Q: What is the target?

A: It is a DUF7718 domain-containing protein from a Euryarchaeota archaeon, and the sequence may cover just one domain. The binder is a helical minibinder of 72 residues.

Q: The target sequence is: MEEAERQTVWLRKTERVDSLRIIRDGRVRFYSYTYRVKDRGRWKPVVRWDNYDSQPHVDKYDENGGLIEQRPAMAKELKEVVHLATIFRRNLMAMDLAEL

The starting design is: MESRAEKRKKLRRIREVLAEELDDDHAVMLLYILNTGRKEAFERAVEFAAEDSPGKSKEEVRRAYERARRLL

Where do they meet?

A: Mostly on the target's strands, where L20, I22 and F30 lie among charged residues such as R6, R36 and R48. The target's N-terminus and its loop residue Y52 also contribute. All structures and binding changes here are computed, and no measurement confirms them.

Q: The first step edits the binder with M29F and R44H. What do the original residues touch?

A: M29, in helix 2, rests against the target's L20, I22 and F30, while R44, in helix 3, meets the target's M1. The predicted effect is strongly negative, and the variant has no reliable placement. A rigid ring may fit that hydrophobic patch less well than flexible methionine, though R44H could also be responsible.

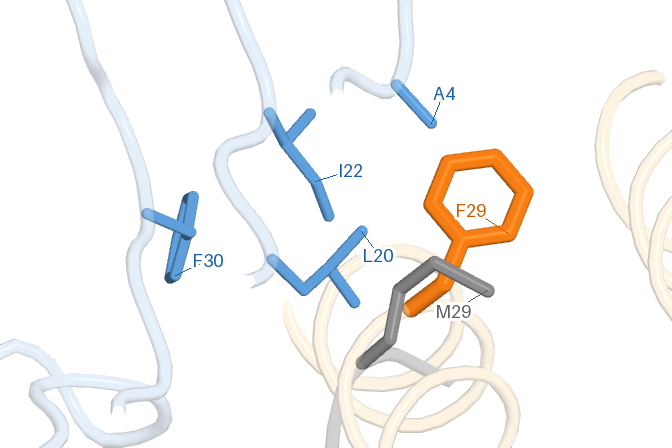
M29F beside the target's A4, L20, I22 and F30, with the old side chain gray, the new one orange and target residues blue. In every panel, a dashed line is a polar contact in that particular model; the text goes by what most predictions agree on, which may be fewer bonds.

Q: What about V28Y with Y32M, both in helix 2?

A: V28 touches the target's F30 and Y52, and Y32 touches both of those plus its I22 and R29. The modelled interaction gets much weaker, leaving the binding mode uncertain. Tyrosine may crowd position 28, or methionine may fail to replace the broad ring at 32.

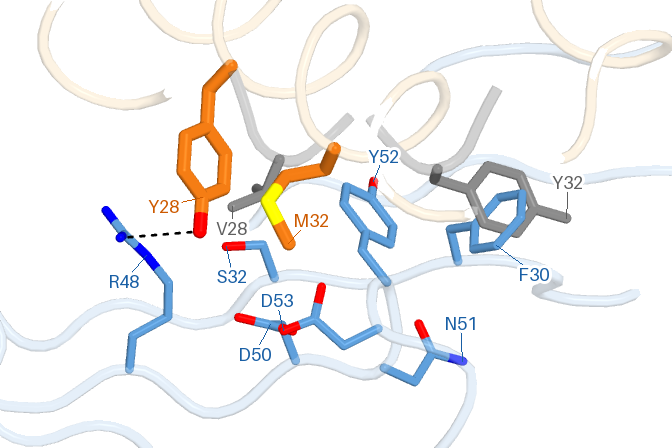
V28Y and Y32M near the target's F30, S32, R48, D50 and Y52.

Q: And R12W with F48Y?

A: R12, in helix 1, contacts the target's L67. F48, in helix 3, lies across the target's A4, E5, R6 and L20. This pair underperforms in silico, with no dependable pose. Added bulk at 12 or a hydroxyl that is awkward to accommodate at 48 could explain it.

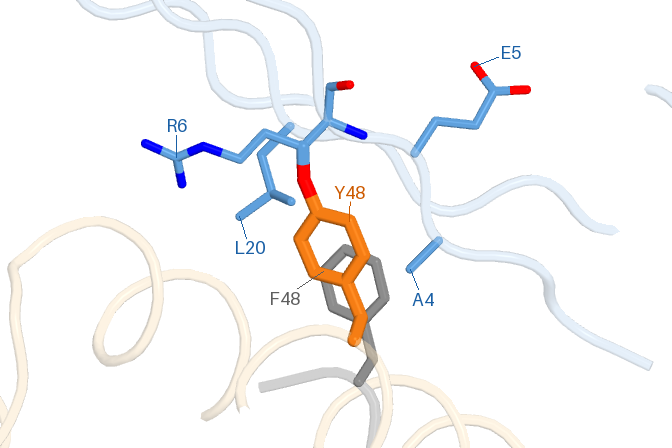
F48Y with the target's A4, E5, R6 and L20.

Q: How does R38P fare on its own?

A: R38, in the loop after helix 2, forms a salt bridge with the target's E2 but also lies against its like-charged R24. The edit is expected to reduce affinity sharply, and no clear pose emerges. Proline restricts the backbone and removes its amide hydrogen, which may distort the loop.

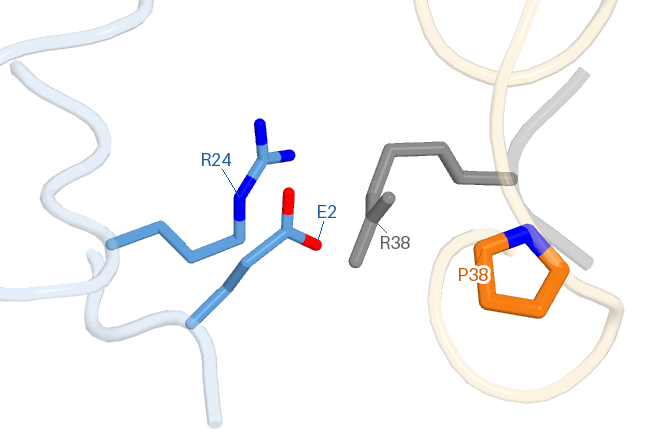
R38P overlaid on the working design's pose, near the target's E2 and R24.

Q: Suppose F48Y comes with R12K instead?

A: The starting design is still the working design, so R12 meets the target's L67 and F48 covers its A4, E5, R6 and L20. The predicted effect is heavily negative, with the placement unresolved. F48Y is a suspect common to both pairs, but it is never tested alone.

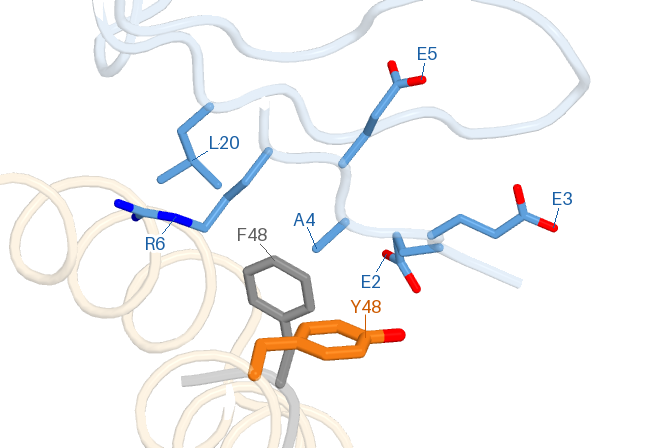
F48Y near the target's E2, E3, A4, E5, R6 and L20.

Q: What happens with L31M and Y32L?

A: In helix 2, L31 leans on the target's Y52, and Y32 spans its I22, R29, F30 and Y52. The variant underperforms badly in silico and cannot be positioned with confidence. Leucine keeps hydrophobic character at 32 but loses tyrosine's flat face and hydroxyl, which may matter, although L31M could contribute.

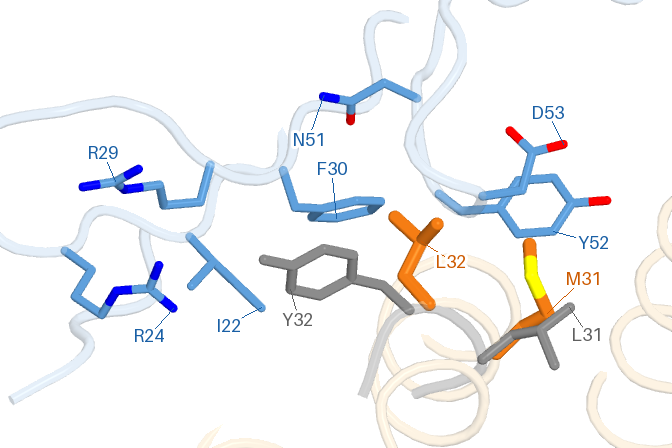
L31M and Y32L overlaid on the working design's pose, near the target's I22, R29, F30 and Y52.

Q: And V28A alone?

A: V28 sits against the target's aromatic F30 and Y52. The edit is expected to enhance affinity, and it enters the working design. Alanine retains both contacts. The binder's D25 now touches the target's L20 and leaves its like-charged D18, while losing a salt bridge to its R48. The binder's R15 loses a hydrogen bond to the target's Y61. Alanine favors helices, and its small size may let helix 2 settle more comfortably.

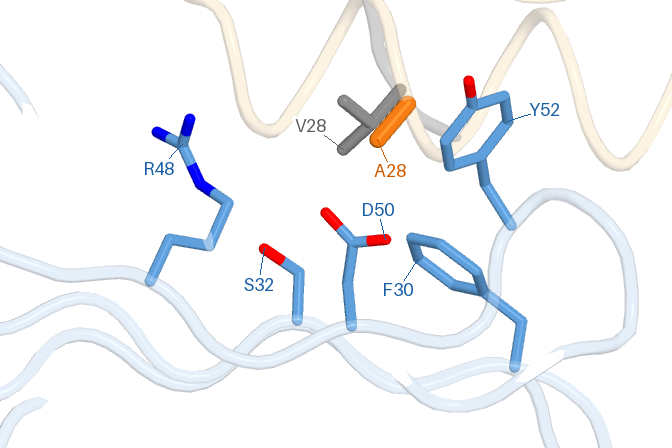
V28A with the target's F30, S32, R48, D50 and Y52.

Q: What does E40D do?

A: E40, in the loop before helix 3, only grazes the target's M1. The modelled interaction becomes far weaker, with no trustworthy pose. That faint contact does not explain so large a change. Aspartate keeps the charge, so its shorter reach or different backbone preferences may be involved.

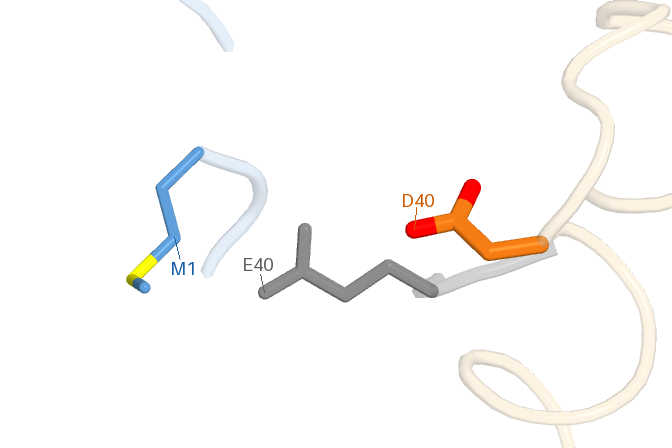
E40D beside the target's M1.

Q: The next step pairs D25W with R44F. What is the outcome?

A: D25, in helix 2, forms a salt bridge with the target's R6 and touches its L20. R44 contacts the target's M1. A large reduction in affinity is expected, and the docking is uncertain. Tryptophan puts a bulky neutral ring where an acid complements an arginine-rich surface, a plausible cost that cannot be separated from R44F.

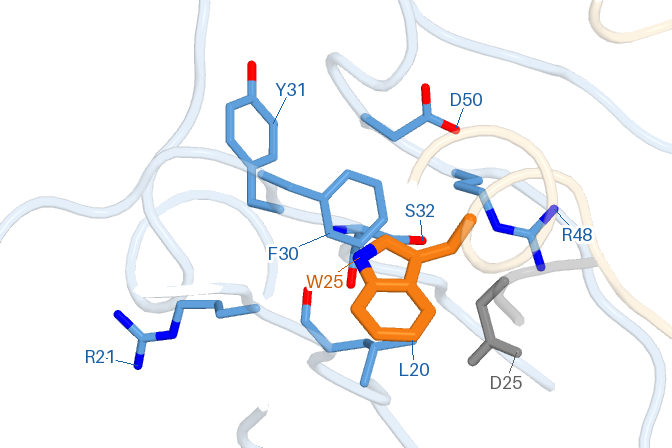
D25W overlaid on the working design's pose, near the target's L20, F30, S32 and R48.

Q: How about R38Q with R44Y?

A: In the working design, R38 lies against the target's like-charged R24, and R44 against its M1. The predicted effect is strongly negative, without a settled pose. Glutamine should remove the repulsion, so either it suits the loop poorly or tyrosine at 44 outweighs any benefit.

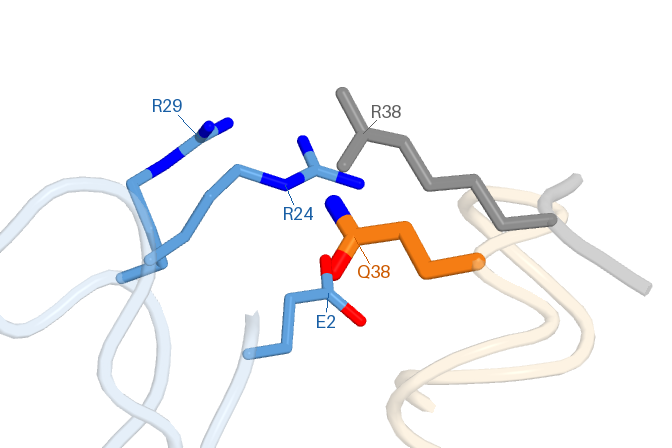
R38Q near the target's E2, R24 and R29.

Q: And R38N with R63E?

A: R38 again starts beside the target's R24, while R63, in helix 4, has no consistent target contact. This pair outperforms the working design in silico, and both edits are kept.

N38 touches the target's E2, and E63 stays out of the interface. The binder's H26 trades a hydrogen bond with the target's R6 for contact with its L20. The binder's D25 also loses the target's R6, and its F48 loses the target's L20. Asparagine may relieve repulsion while suiting the loop better than proline or glutamine. R63E could instead act through overall charge or folding, so neither edit gets sole credit.

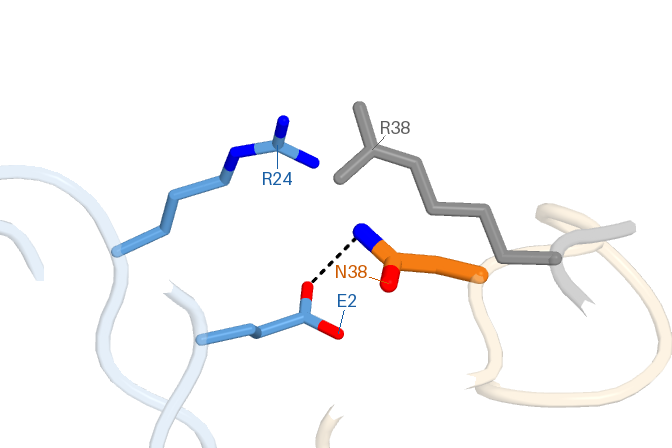
R38N with the target's E2 and R24.

Q: What follows from R12K with F48E?

A: R12 now only brushes the target's Y52, L67 and Q70, while F48 covers its A4, E5 and R6. The modelled interaction gets much weaker, and no pose stands out. Glutamate could in principle pair with the target's R6, but it gives up the ring's broad surface and brings negative charge near the target's E5. R12K may share the blame.

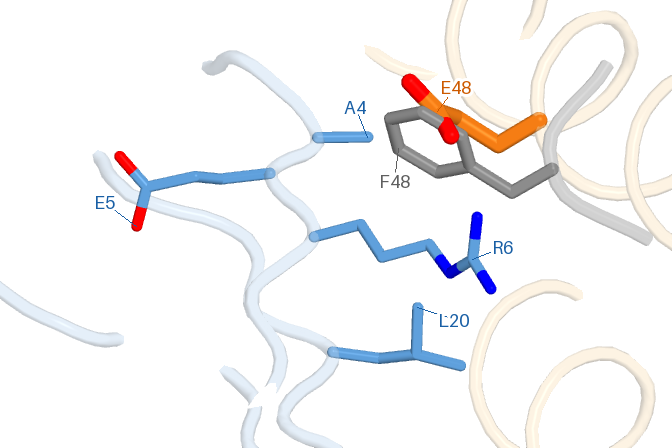
F48E with the target's A4, E5, R6 and L20.

Q: What about A28P?

A: A28 nestles against the target's F30 and Y52. The edit is expected to reduce affinity greatly, and the complex is poorly defined. Although proline is compact, it cannot donate a backbone hydrogen bond, so it probably disrupts helix 2.

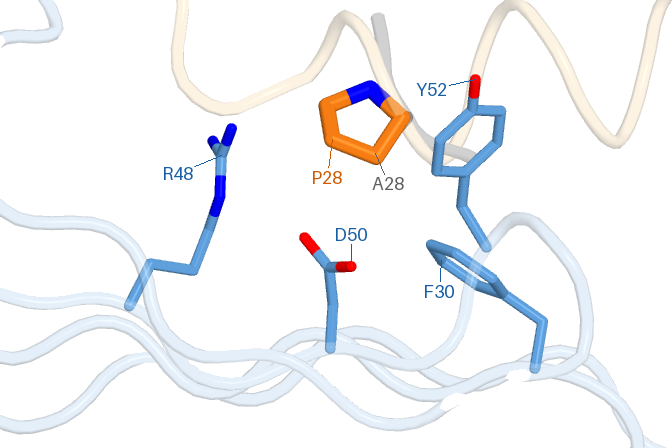
A28P near the target's F30, R48, D50 and Y52.

Q: And A41L with R44L, both in helix 3?

A: A41 contacts the target's A4 and I22, and R44 just skims its A4. The predicted effect is negative. L41 reaches the target's E2, E3 and I22, while L44 takes up contact with its A4. The binder's R8 gains the target's Q55, but its N38 loses the target's E2. Leucine at 41 may be too large to sit close to the N-terminal strand, though the edit at 44 could matter too.

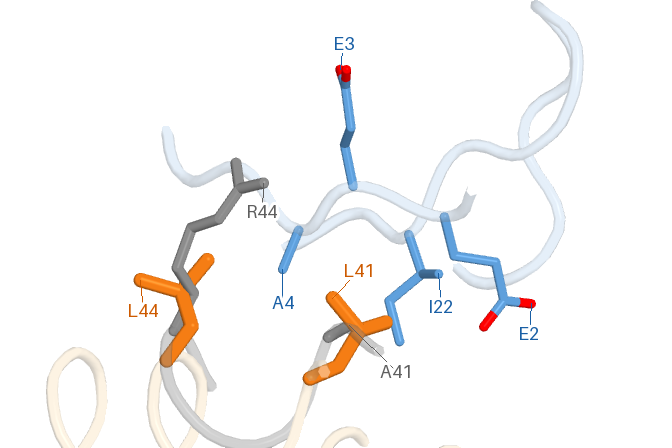
A41L and R44L with the target's E2, E3, A4 and I22.

Q: How does I33Y turn out?

A: I33, in helix 2, makes a hydrophobic contact with the target's I22. The variant underperforms by a wide margin in silico. Y33 keeps that contact and hydrogen-bonds to the target's E2. Elsewhere, the binder's R8, D23 and F48 gain the target's D53, R36 and L20 respectively, but its D25 and H26 both leave the target's L20. The larger ring may shift helix 2, costing more than the new contacts return.

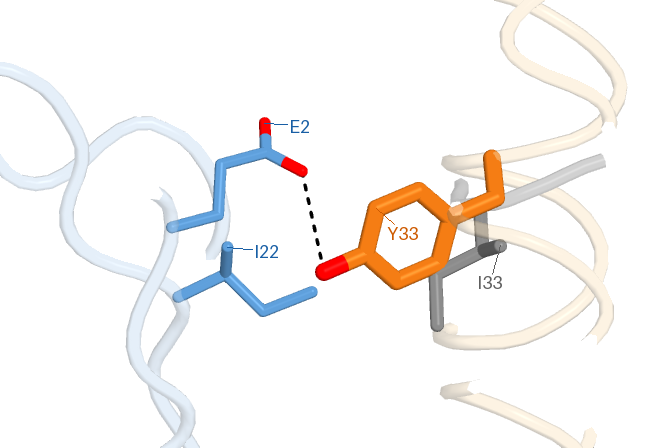
I33Y with the target's E2 and I22.

Q: What is the effect of D24N?

A: D24, in helix 2, forms a salt bridge with the target's R48 and a hydrogen bond with its Y61, while lying near its like-charged D59. The modelled interaction weakens sharply, and no reliable pose remains. Asparagine is nearly the same size, which suggests that the negative charge matters here.

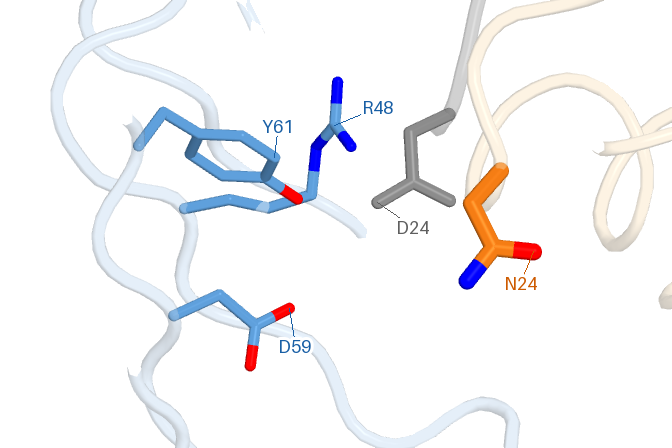
D24N near the target's R48, D59 and Y61.

Q: And R15K with F42L?

A: R15, in helix 1, forms a salt bridge with the target's D50, touches its Y52 and sits near its like-charged R48. F42, in helix 3, makes no lasting target contact. The predicted effect is positive, so both edits join the working design.

K15 stays by the target's Y52 and R48 but loses the salt bridge, and L42 remains outside the interface. The binder's A41 gains the target's E2, while its D24 loses its contact and salt bridge with the target's R48. These contacts do not readily explain the gain. Slimmer lysine may fit better, or leucine may adjust the binder's core.

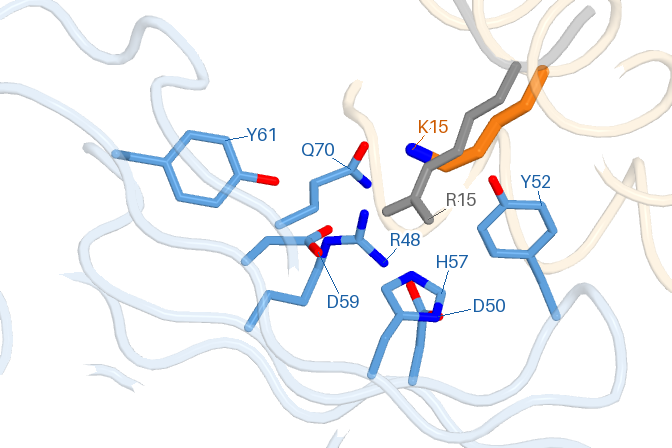
R15K with the target's R48, D50, Y52, D59 and Y61.

Q: What about Y32Q with F48H?

A: Y32 lies over the target's I22, R29 and F30, and F48 over its A4, E5 and R6. Affinity is expected to fall steeply, with no convincing pose. Both edits replace a large aromatic side chain with a smaller, more polar one, so either may leave target surface poorly covered.

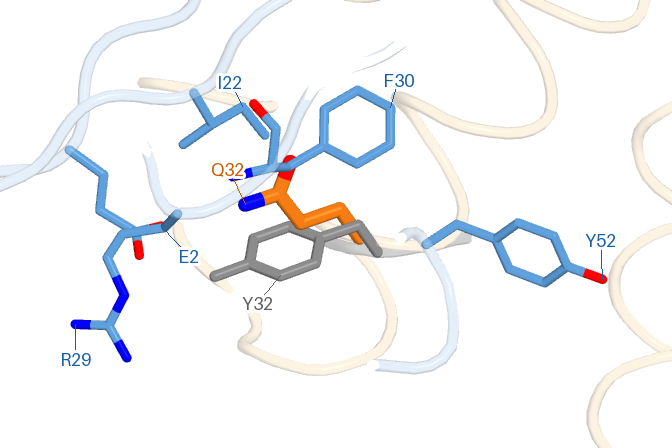
Y32Q overlaid on the working design's pose, near the target's I22, R29, F30 and Y52.

Q: Which design comes out best overall?

A: The one carrying R15K, V28A, R38N, F42L and R63E. It far outperforms the starting design in silico, and its interface is predicted with confidence.

Its sequence is: MESRAEKRKKLRRIKEVLAEELDDDHAAMLLYILNTGNKEALERAVEFAAEDSPGKSKEEVREAYERARRLL

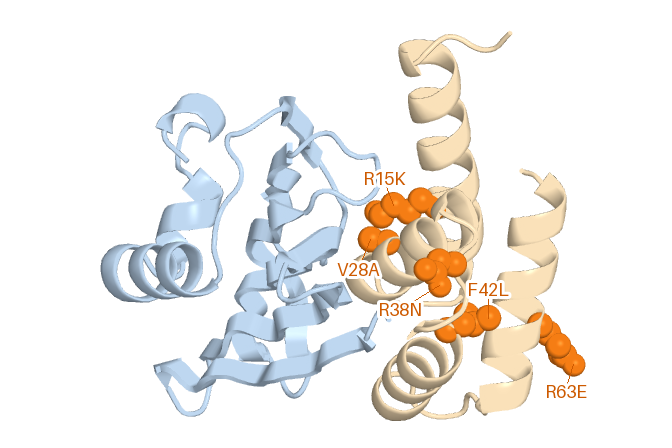
The whole final complex, with the target pale blue, the binder pale orange and side chains that differ from the start as orange spheres.

Q: So what does this target want from a binder?

A: The predictions favor a closely fitting helix 2 over the target's L20, I22, F30 and Y52. On the binder, that means small alanine at 28, flexible methionine at 29, leucine at 31, tyrosine at 32 and isoleucine at 33. Along the target's N-terminal stretch, they favor binder N38, E40, a small A41 and aromatic F48. The evidence for 29, 31, 32, 38, 41 and 48 rests on paired edits, so those preferences are less certain.

Polar contacts surround this patch. In the final model, the binder's D24 hydrogen-bonds to the target's Y61, its D25 pairs with the target's R36, and its E51 and D52 pair with the target's R6. From helix 1, R8, R12 and K15 meet the target's Q55, D53 and Y52 respectively.

The predictions argue against proline at binder positions 28 or 38, tyrosine at 33, shortening E40 and neutralizing D24. More tentatively, they discourage bulk at 25, 28 or 41 and replacing the rings at 32 and 48. Above all, they favor a good fit over simply adding contacts.